Sequence changes in a minibinder against a putative bacterial transcriptional regulator

The most distinctive feature of the site considered here is a phenylalanine on the target that is touched by more of the binder's residues than any other. The target is a putative transcriptional regulator from bacteria, and the chain used may be only one domain of it. The binder is a minibinder of 63 residues, and both chains are given below before individual positions are discussed.

Target sequence: MPIIVRLDVMLARRKVRSIELAQAIGISETNISLLKSGKVKAIRFSTLEAICRYLQCQPGDLLEYEPEEASSERPARSETVASG

Starting binder sequence: SSDDDEDEYIILAAGDGDREQYREQREIAREKIEEYKGEDEELAAFYESLLKIIEKVLEALDS

Structure prediction before any mutation:
């Protein structure tokens, strides 16, 4: 039941490179890479705050709580439009 | 950079052994909201958003 950190999405939206974020908030590029790949086990509130402040977002924009089961989503059937 | 912030983190791959830590983080987030409400609205909103995530995790761990 992991929390997914969508850092790559926010970096792309703000056109910010990983190295720029790392330098701005004072963490290593390695830590940024681990965050992007979902290999970080915990993130400090202060680090999360710094990221959100720099990228002008909220924790709800970065962190997604993914349910254990990912449902396979396709329309069950195409809606058939009745000619009227 | 503050010594006191070392207990303030969110566990991204939470399991049963992390429930007490998440309860602690919930209380910390609530305290931060009250601390910053009326003082720093952006920071209060940050912790409100974070609290929602913490509570979702606790709900899942408690079920």
């Amino acid at each position: 039941m992991p929390i997914i950190v969508r850092l790559d999405v926010m970096l792309a939206r703000r056109k910010v490179r990983s190295i720029e974020l790392a330098q701005a908030i004072g963490i290593s590029e390695t830590n940024i890479s681990l965050l992007k790949s979902g290999k970080v086990k915990a993130i400090r509130f202060s680090t999360l705050e710094a990221i959100c402040r720099y990228l002008q977002c909220q924790p709800g924009d970065l962190l997604e709580y993914e349910p254990e089961e990912a449902s396979s989503e396709r329309p069950a059937r195409s809606e058939t439009v009745a000619s009227g | 950079s503050s010594d006191d912030d070392e207990d303030e983190y969110i566990i991204l791959a939470a399991g049963d052994g992390d429930r007490e830590q998440y309860r602690e983080q919930r209380e910390i987030a609530r305290e931060k909201i009250e601390e910053y409400k009326g003082e720093d609205e952006e920071l209060a909103a940050f912790y409100e958003s974070l609290l929602k995530i913490i509570e979702k995790v606790l709900e899942a761990l408690d079920s």

The phenylalanine is Phe45 of the target. In the starting design it was contacted by Glu8, Gln25, Ile28, Tyr47 and Leu50 of the binder. Around it the target offered two kinds of surface. On one side lay the strand residues Ala42 to Arg44 and the loop residues Ile3, Val5, Val40 and Lys41, against which the binder set a short strand and loop, including Ile10 and Leu12, partly through backbone hydrogen bonds. On the other side lay Leu48, Glu49, Cys52, Pro59 and Leu63, which received the second helix of the binder through Leu43, Phe46, Ser49, Leu50 and Ile53. Further along that helix, Lys56, Val57 and Ala60 rested on target Tyr65. All structures and binding outcomes described here were computed from models, and none has been tested by experiment. Each variant was built from the running best, which at first was the starting design, and its mutations were carried forward only where it became the new running best.

The first variant carried Phe46Tyr. Phe46, on the second helix of the binder, packed against target Leu48, Glu49, Cys52 and Pro59, and its backbone hydrogen-bonded to Gln58. The predicted interface with the target was likely far worse than that of the running best, so Phe46 was retained. No reliable placement of Tyr46 could be modelled, and its new contacts therefore cannot be described. The mutation adds only a hydroxyl group, which suggests that a polar group was poorly accommodated in this largely nonpolar pocket.

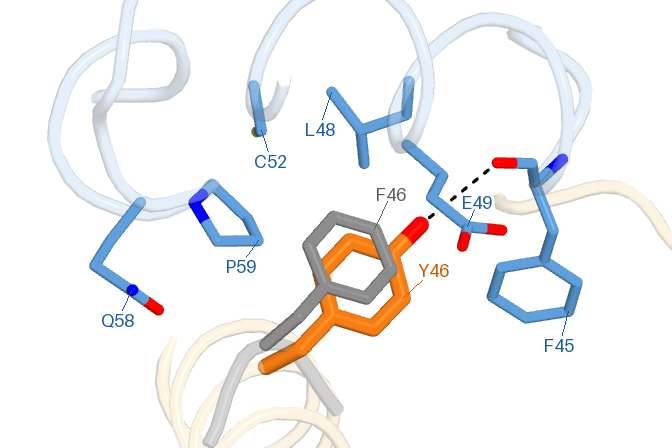
Close-up of Phe46Tyr with target residues Leu48, Glu49, Cys52 and Pro59, the old side chain in gray, the new one in orange and the target's residues in blue. Each close-up shows one of several predicted models, with close polar atoms joined by dashes; the text counts only contacts that most of the models share.

The next variant carried Ile53Asp. Ile53 sat two turns further along the same helix and packed on target Pro59 and Leu63. Affinity for the target was predicted to worsen greatly, and the running best was unchanged. Again the model gave no dependable position for the new side chain. A likely reason is that a charged group replaced a greasy one opposite two nonpolar residues.

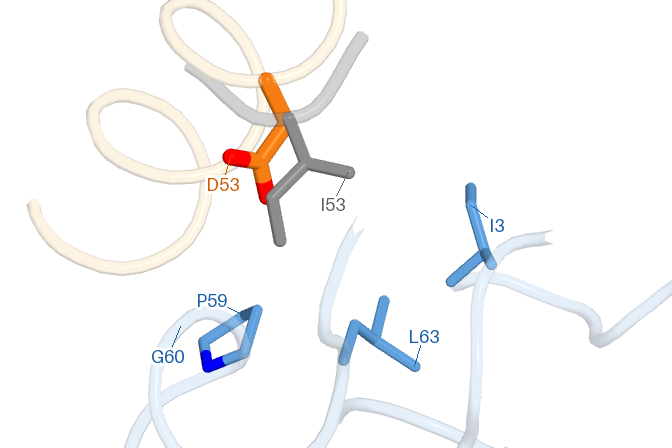
Close-up of Ile53Asp, laid onto the pose of the earlier design, with target residues Pro59 and Leu63.

Phe46Leu returned to the position next to target Cys52, this time replacing the aromatic ring with a smaller, wholly nonpolar side chain. Interaction with the target was predicted to be strongly disfavoured, and Phe46 stayed. Leu46 still packed on Glu49, Cys52 and Pro59 but no longer on Leu48, and the backbone hydrogen bond to Gln58 was absent. Elsewhere, binder Tyr9 gained contacts with Ile43 and Arg44, while Ile10 shifted from Ile3 to Ile43 and Leu12 lost Val5. The smaller side chain probably filled the pocket less well than phenylalanine.

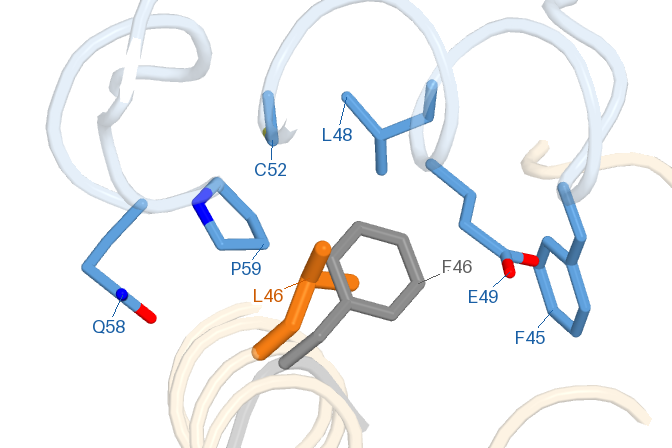
Close-up of Phe46Leu with target residues Leu48, Glu49, Cys52 and Pro59.

Four mutations were then combined: Leu12Met + Gln25Phe + Leu43Lys + Phe46Trp. Leu12 lay in the loop after the binder's strand, paired through its backbone with target Ile3 and Lys41 and packed among Ile3, Val5, Val40, Lys41 and Ile43. Gln25, on the first helix, packed on Phe45, and Leu43, near the start of the second, packed on Glu49. Phe46 had the contacts already described. Built from the running best, this variant was predicted to be the weaker binder, and none of its mutations was kept. Met12 lost its contacts with Ile3 and Val5, Phe25 made only slight contact with Phe45, and Lys43 remained against Glu49. Trp46 touched the same side chains as Phe46 but without the backbone hydrogen bond, and Ser49 lost its hydrogen bond to the backbone of Gly60. The combination does not show which mutation was responsible.

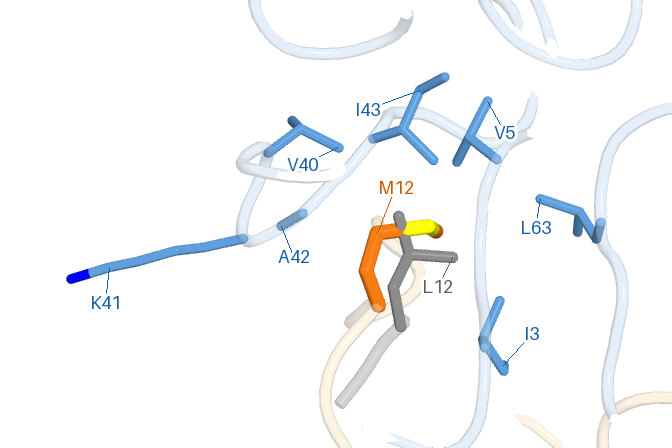
Close-up of Leu12Met with target residues Ile3, Val5, Val40, Lys41 and Ile43.

Glu8Asp shortened an acidic side chain in the loop leading into the binder's strand. Glu8 packed on target Phe45 and also formed a backbone-to-backbone hydrogen bond with it. The variant was predicted to match the running best in binding the target, and Glu8 was left in place. Asp8 kept the backbone hydrogen bond but lost the side-chain packing, which suggests that this packing contributed little.

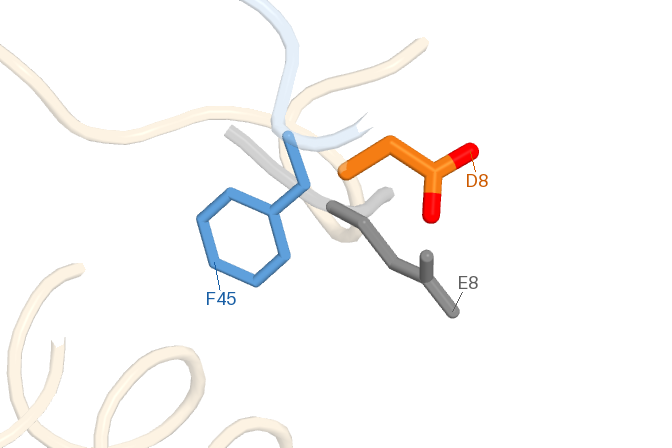
Close-up of Glu8Asp with target residue Phe45.

The binder was next altered by Leu50Met. Leu50, on the second helix, packed on target Phe45 and Pro59. Its grip on the target was predicted to be greatly loosened, and Leu50 was retained. Met50 in fact touched more of the target, adding Leu48 and Leu63 to the original pair. At the same time Gln25 lost its packing on Phe45, and Ser49 lost its hydrogen bond to the backbone of Gly60. The contacts at position 50 do not themselves explain so large a drop.

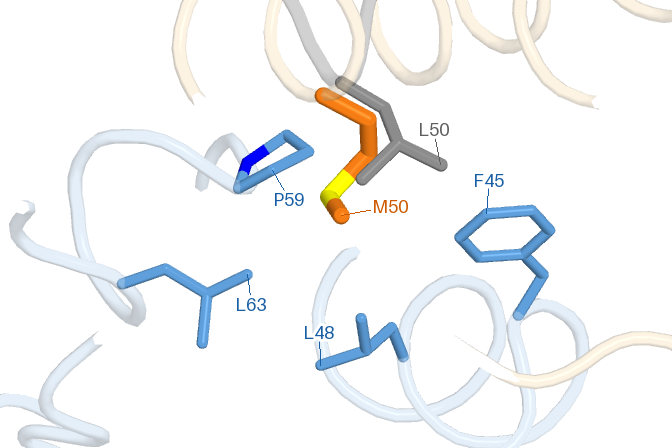
Close-up of Leu50Met with target residues Phe45, Leu48, Pro59 and Leu63.

Ala13Asn changed a loop residue that only grazed target Pro2 and Lys41. The predicted interface with the target was likely better than that of the running best, and this variant became the new running best. Asn13 made similarly light contact with Met1, Pro2 and Lys41. These contacts are too slight to account for the gain, although a polar side chain is at least compatible with a loop at the edge of the interface.

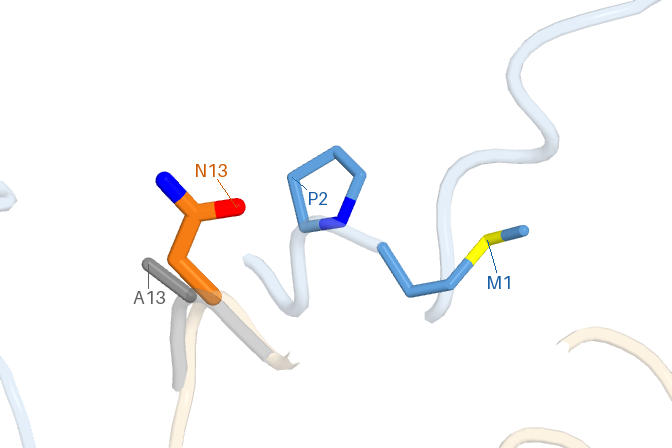
Close-up of Ala13Asn with target residues Met1 and Pro2.

Four mutations were then added to Asn13: Asp7Asn + Glu8Ala + Ala14Pro + Ser49Asp. Asp7 had no steady contact with the target. Glu8 paired with and packed on Phe45, and Ala14 formed a backbone-to-backbone hydrogen bond with Met1. Ser49 packed on Pro59, and its side chain hydrogen-bonded to the backbone of Gly60. Affinity for the target was predicted to improve, and all four mutations were carried forward. Ala8 kept both kinds of contact with Phe45, and Asp49 kept those of Ser49. Pro14 only grazed Met1, without the hydrogen bond. Ile10 gained packing on Leu63, and Ala60 on Tyr65. The improvement belongs to the set and cannot be assigned to any one member.

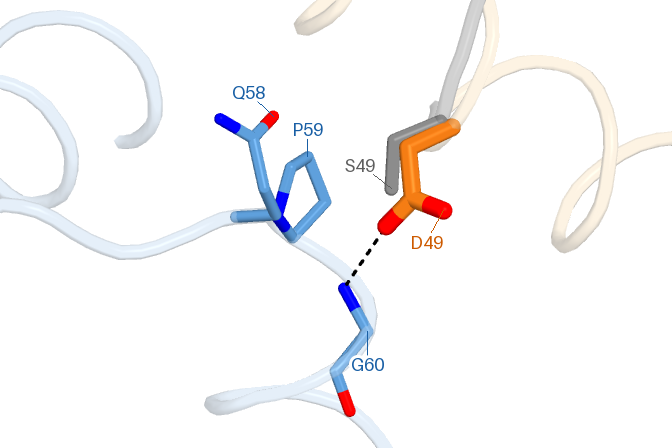
Close-up of Ser49Asp with target residues Gln58, Pro59 and Gly60.

Ala45Arg placed a long, charged side chain on the second helix, where Ala45 had come only marginally near target Gln58. Interaction with the target was predicted to be unaffected, and Ala45 remained. Arg45 likewise made no more than marginal contact with Gln58, so the position probably lies outside the working interface.

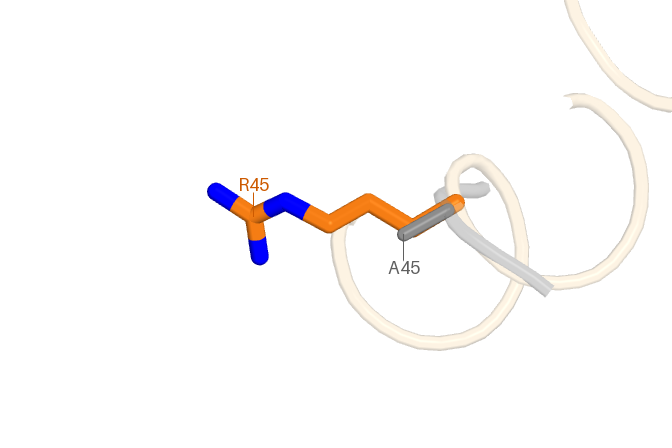
Close-up of Ala45Arg, with no target residue close enough to be drawn.

Gln25Ala shortened the first-helix residue that packed on target Phe45. Built from the running best, this variant was predicted to be the stronger binder, and it replaced its parent. Ala25 still packed on Phe45, and Ile10 now did so as well, giving up its contacts with Ile3 and Leu63. A small nonpolar side chain may suit the aromatic ring better here than a longer polar one.

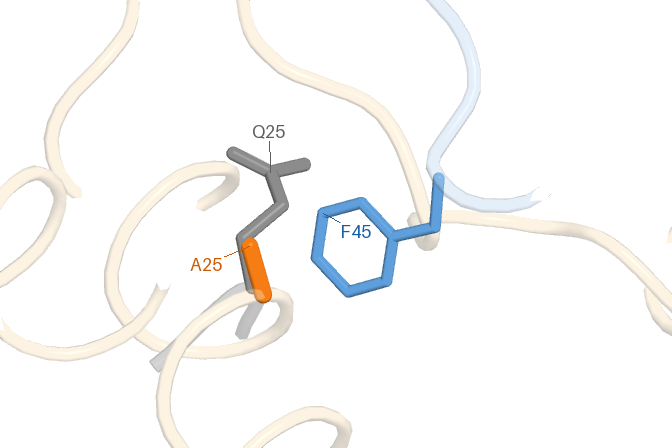
Close-up of Gln25Ala with target residue Phe45.

The following variant combined Ile11Leu + Tyr47Lys + Asp49Ile + Lys56Ala. Ile11 lay on the binder's strand and lightly touched target Ile3, Lys41 and Ala42. Tyr47 packed on Phe45 and hydrogen-bonded to Glu49. Asp49 packed on Gln58 and Pro59 and hydrogen-bonded to the backbone of Gly60, and Lys56 packed on Tyr65. The variant was predicted to underperform the running best by a wide margin, and all four mutations were dropped. None of the new side chains could be placed with confidence. The loss of polar contacts at positions 47 and 49 may have contributed, but the shares cannot be separated.

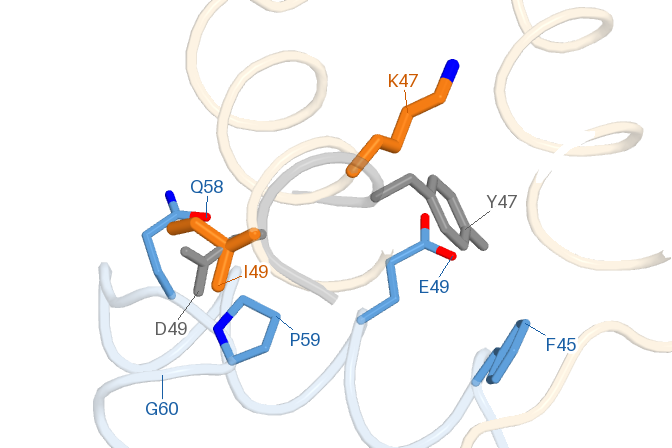
Close-up of Asp49Ile and Tyr47Lys, laid onto the pose of the earlier design, with target residues Phe45, Glu49, Pro59 and Gly60.

Tyr47Lys was then examined alone, exchanging the aromatic ring beside target Phe45 and Glu49 for a flexible, positively charged chain. The binder's grip on the target was predicted to be greatly loosened, and Tyr47 was kept. Lys47 scarcely met Phe45, and no contact with Glu49 was seen despite the opposite charges. Ala8 also lost Phe45, and Leu12 lost Val5 and Lys41, while Asn13 gained hydrogen bonds to the backbones of Ile3 and Val40. Loss of the aromatic packing on Phe45 is the likeliest reason for the decline.

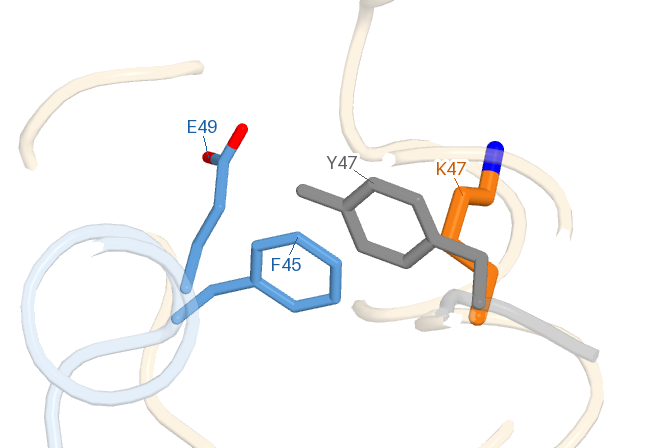
Close-up of Tyr47Lys with target residues Phe45 and Glu49.

Ala60Val enlarged a small residue near the end of the second helix, where Ala60 packed on target Tyr65. The predicted interface was likely equal to that of the running best, and Ala60 stayed. Val60 packed on Tyr65 and also reached Pro67, but the hydrogen bond between Tyr47 and Glu49 was lost. The added nonpolar contact may have been offset by that loss.

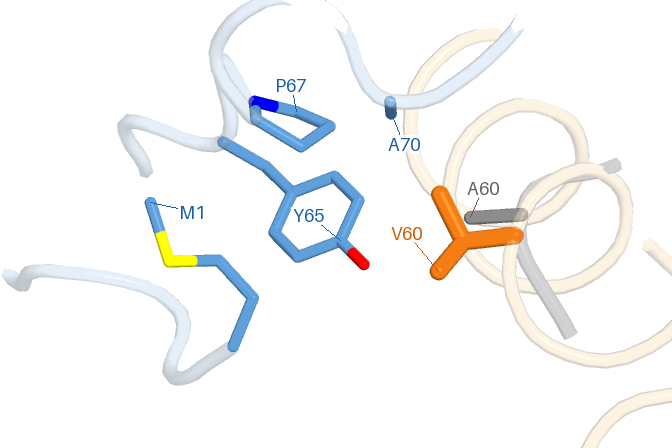
Close-up of Ala60Val with target residues Tyr65 and Pro67.

Leu12Val trimmed the loop residue set among target Ile3, Val5, Val40, Lys41 and Ile43. Affinity for the target was predicted to be maintained, and Leu12 was not replaced. Val12 kept the backbone hydrogen bonds with Ile3 and Lys41 and the packing on Val40, Lys41 and Ile43, losing only the side-chain contacts with Ile3 and Val5. The retained contacts were apparently sufficient.

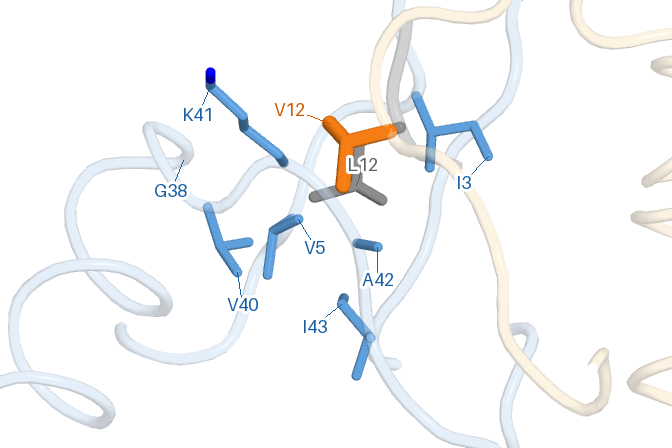
Close-up of Leu12Val with target residues Ile3, Val5, Val40, Lys41 and Ile43.

Pro14Tyr put a large aromatic residue in the loop where Pro14 only brushed target Met1. Interaction with the target was predicted to be disfavoured, and Pro14 was kept. Tyr14 packed on Met1 and Ile3, and its side chain hydrogen-bonded to the backbone of Met1. Against these gains, Leu12 lost Ile43 and Ala60 lost Tyr65. The bulk of the new side chain may have disturbed neighbouring contacts that mattered more.

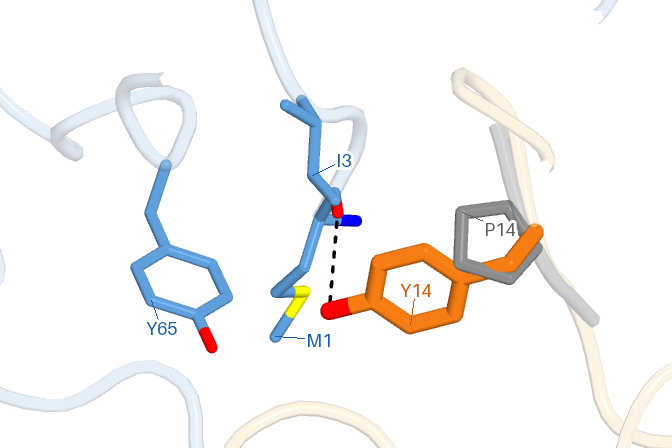
Close-up of Pro14Tyr with target residues Met1, Ile3 and Tyr65.

Asp49Asn removed the negative charge from the helix residue beside target Pro59 while leaving its size almost unchanged. Built from the running best, the variant was predicted to be neither stronger nor weaker, and Asp49 was retained. Asn49 reproduced the packing on Gln58 and Pro59 and the hydrogen bond to the backbone of Gly60. The charge itself therefore seems to have been of little importance.

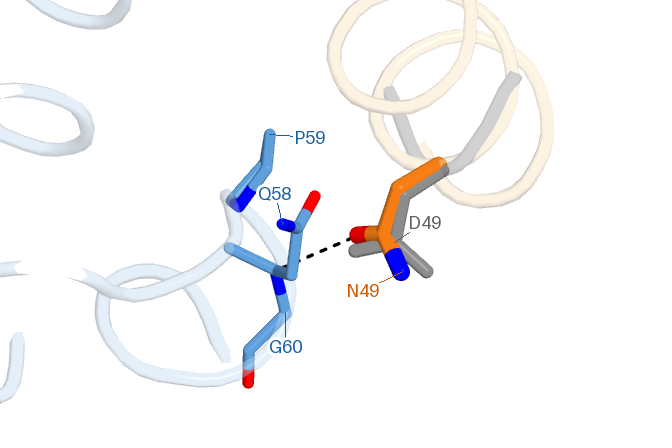
Close-up of Asp49Asn with target residues Gln58, Pro59 and Gly60.

Asp49Thr tried a branched side chain at the same place, in exchange for the aspartate that met Gln58, Pro59 and the backbone of Gly60. The variant was predicted to underperform the running best by a large margin, and it was set aside. Thr49 packed only on Pro59, without the hydrogen bond to Gly60. Leu61 gained a contact with Met1, and Ala60 lost Tyr65. The missing hydrogen bond is the most plausible cause.

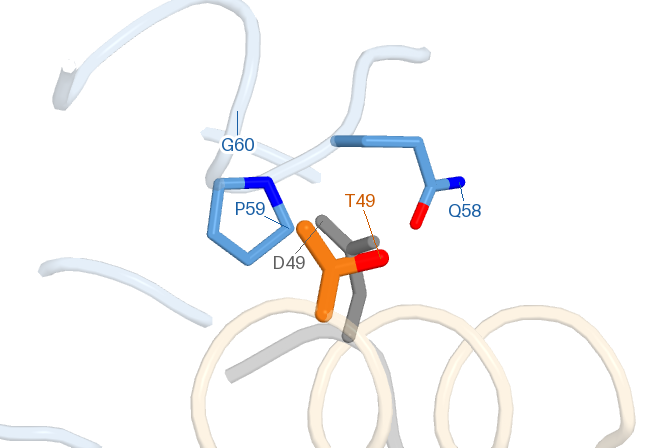
Close-up of Asp49Thr with target residues Gln58, Pro59 and Gly60.

A further combination carried Asn7Asp + Ile28Ala + Leu50Gln + Ile53Met. Asn7 had no steady contact with the target. Ile28, on the first helix, packed on Phe45, Leu50 packed on Phe45 and Pro59, and Ile53 packed on Pro59 and Leu63. The binder's grip on the target was predicted to be greatly loosened, and the running best stood. None of the four new side chains had a trustworthy modelled position. Reduced nonpolar contact around Phe45 and Pro59 is a reasonable explanation, though no single mutation can be blamed.

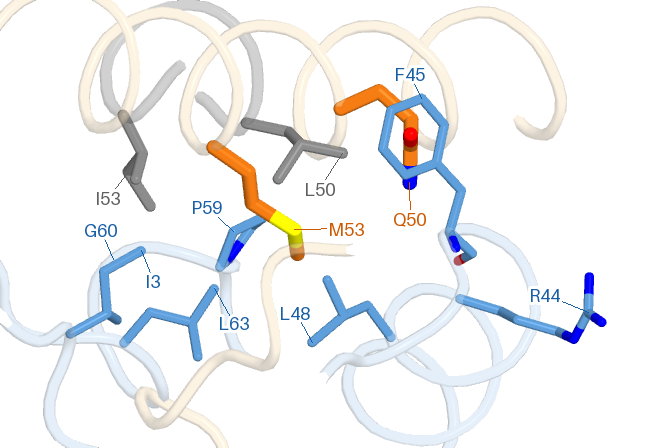
Close-up of Leu50Gln and Ile53Met, laid onto the pose of the earlier design, with target residues Phe45, Pro59 and Leu63.

Leu43Asp introduced a negative charge near the start of the second helix, where Leu43 packed on target Glu49. The predicted interface was likely worse than that of the running best, and Leu43 was retained. Asp43 formed a salt bridge with Arg53 but also lay close to Glu49, which carries the same charge. Repulsion from Glu49 probably outweighed the attraction to Arg53.

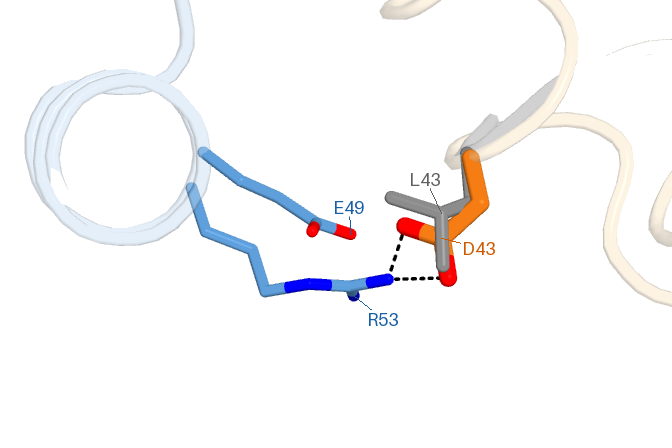
Close-up of Leu43Asp with target residues Glu49 and Arg53.

The overall best was thus the variant completed by Gln25Ala. It differed from the starting design by Asp7Asn + Glu8Ala + Ala13Asn + Ala14Pro + Gln25Ala + Ser49Asp and was predicted to bind far better.

Best binder sequence: SSDDDENAYIILNPGDGDREQYREAREIAREKIEEYKGEDEELAAFYEDLLKIIEKVLEALDS

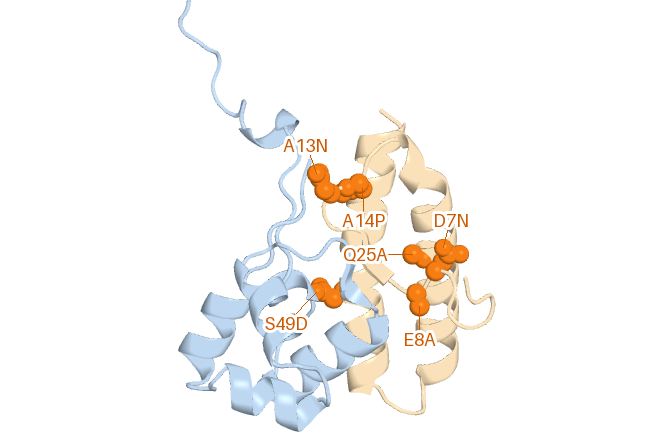
The whole final complex, with the target in pale blue, the binder in pale orange and the side chains that differ from the starting design as orange spheres.

Taken together, the predictions favor a binder that covers target Phe45 and the neighbouring nonpolar surface with closely fitted side chains. Position 46 appeared to need phenylalanine: tyrosine and leucine were each predicted to be far worse, and tryptophan appeared only in a weaker combination. Leucine was favored at position 50, where even methionine was costly, and a nonpolar residue at position 53, where aspartate was strongly disfavoured. Methionine at 53 and alanine at 28 were seen only in a failed combination, so their own effects remain open. At position 47 the predictions favor tyrosine over lysine, in keeping with its packing on Phe45.

Position 49 called for a side chain able to hydrogen-bond to the backbone of target Gly60. Serine, aspartate and asparagine all did so in the models, whereas threonine did not and was far worse. At position 25 small alanine was preferred to glutamine, and at position 43 leucine was preferred to aspartate, which brought a negative charge towards target Glu49. Along the strand and loop, the backbone hydrogen bonds with Phe45, Ile3 and Lys41 were kept while the side chains at positions 8 and 12 proved more adjustable. Asparagine was favored at position 13, for reasons the contacts do not reveal, and tyrosine at 14 was best avoided. Positions 45 and 60 tolerated the changes tried without predicted benefit. More generally, the predictions caution against polar or charged groups in the nonpolar pocket, and against counting an added contact as a gain when it disturbs others nearby.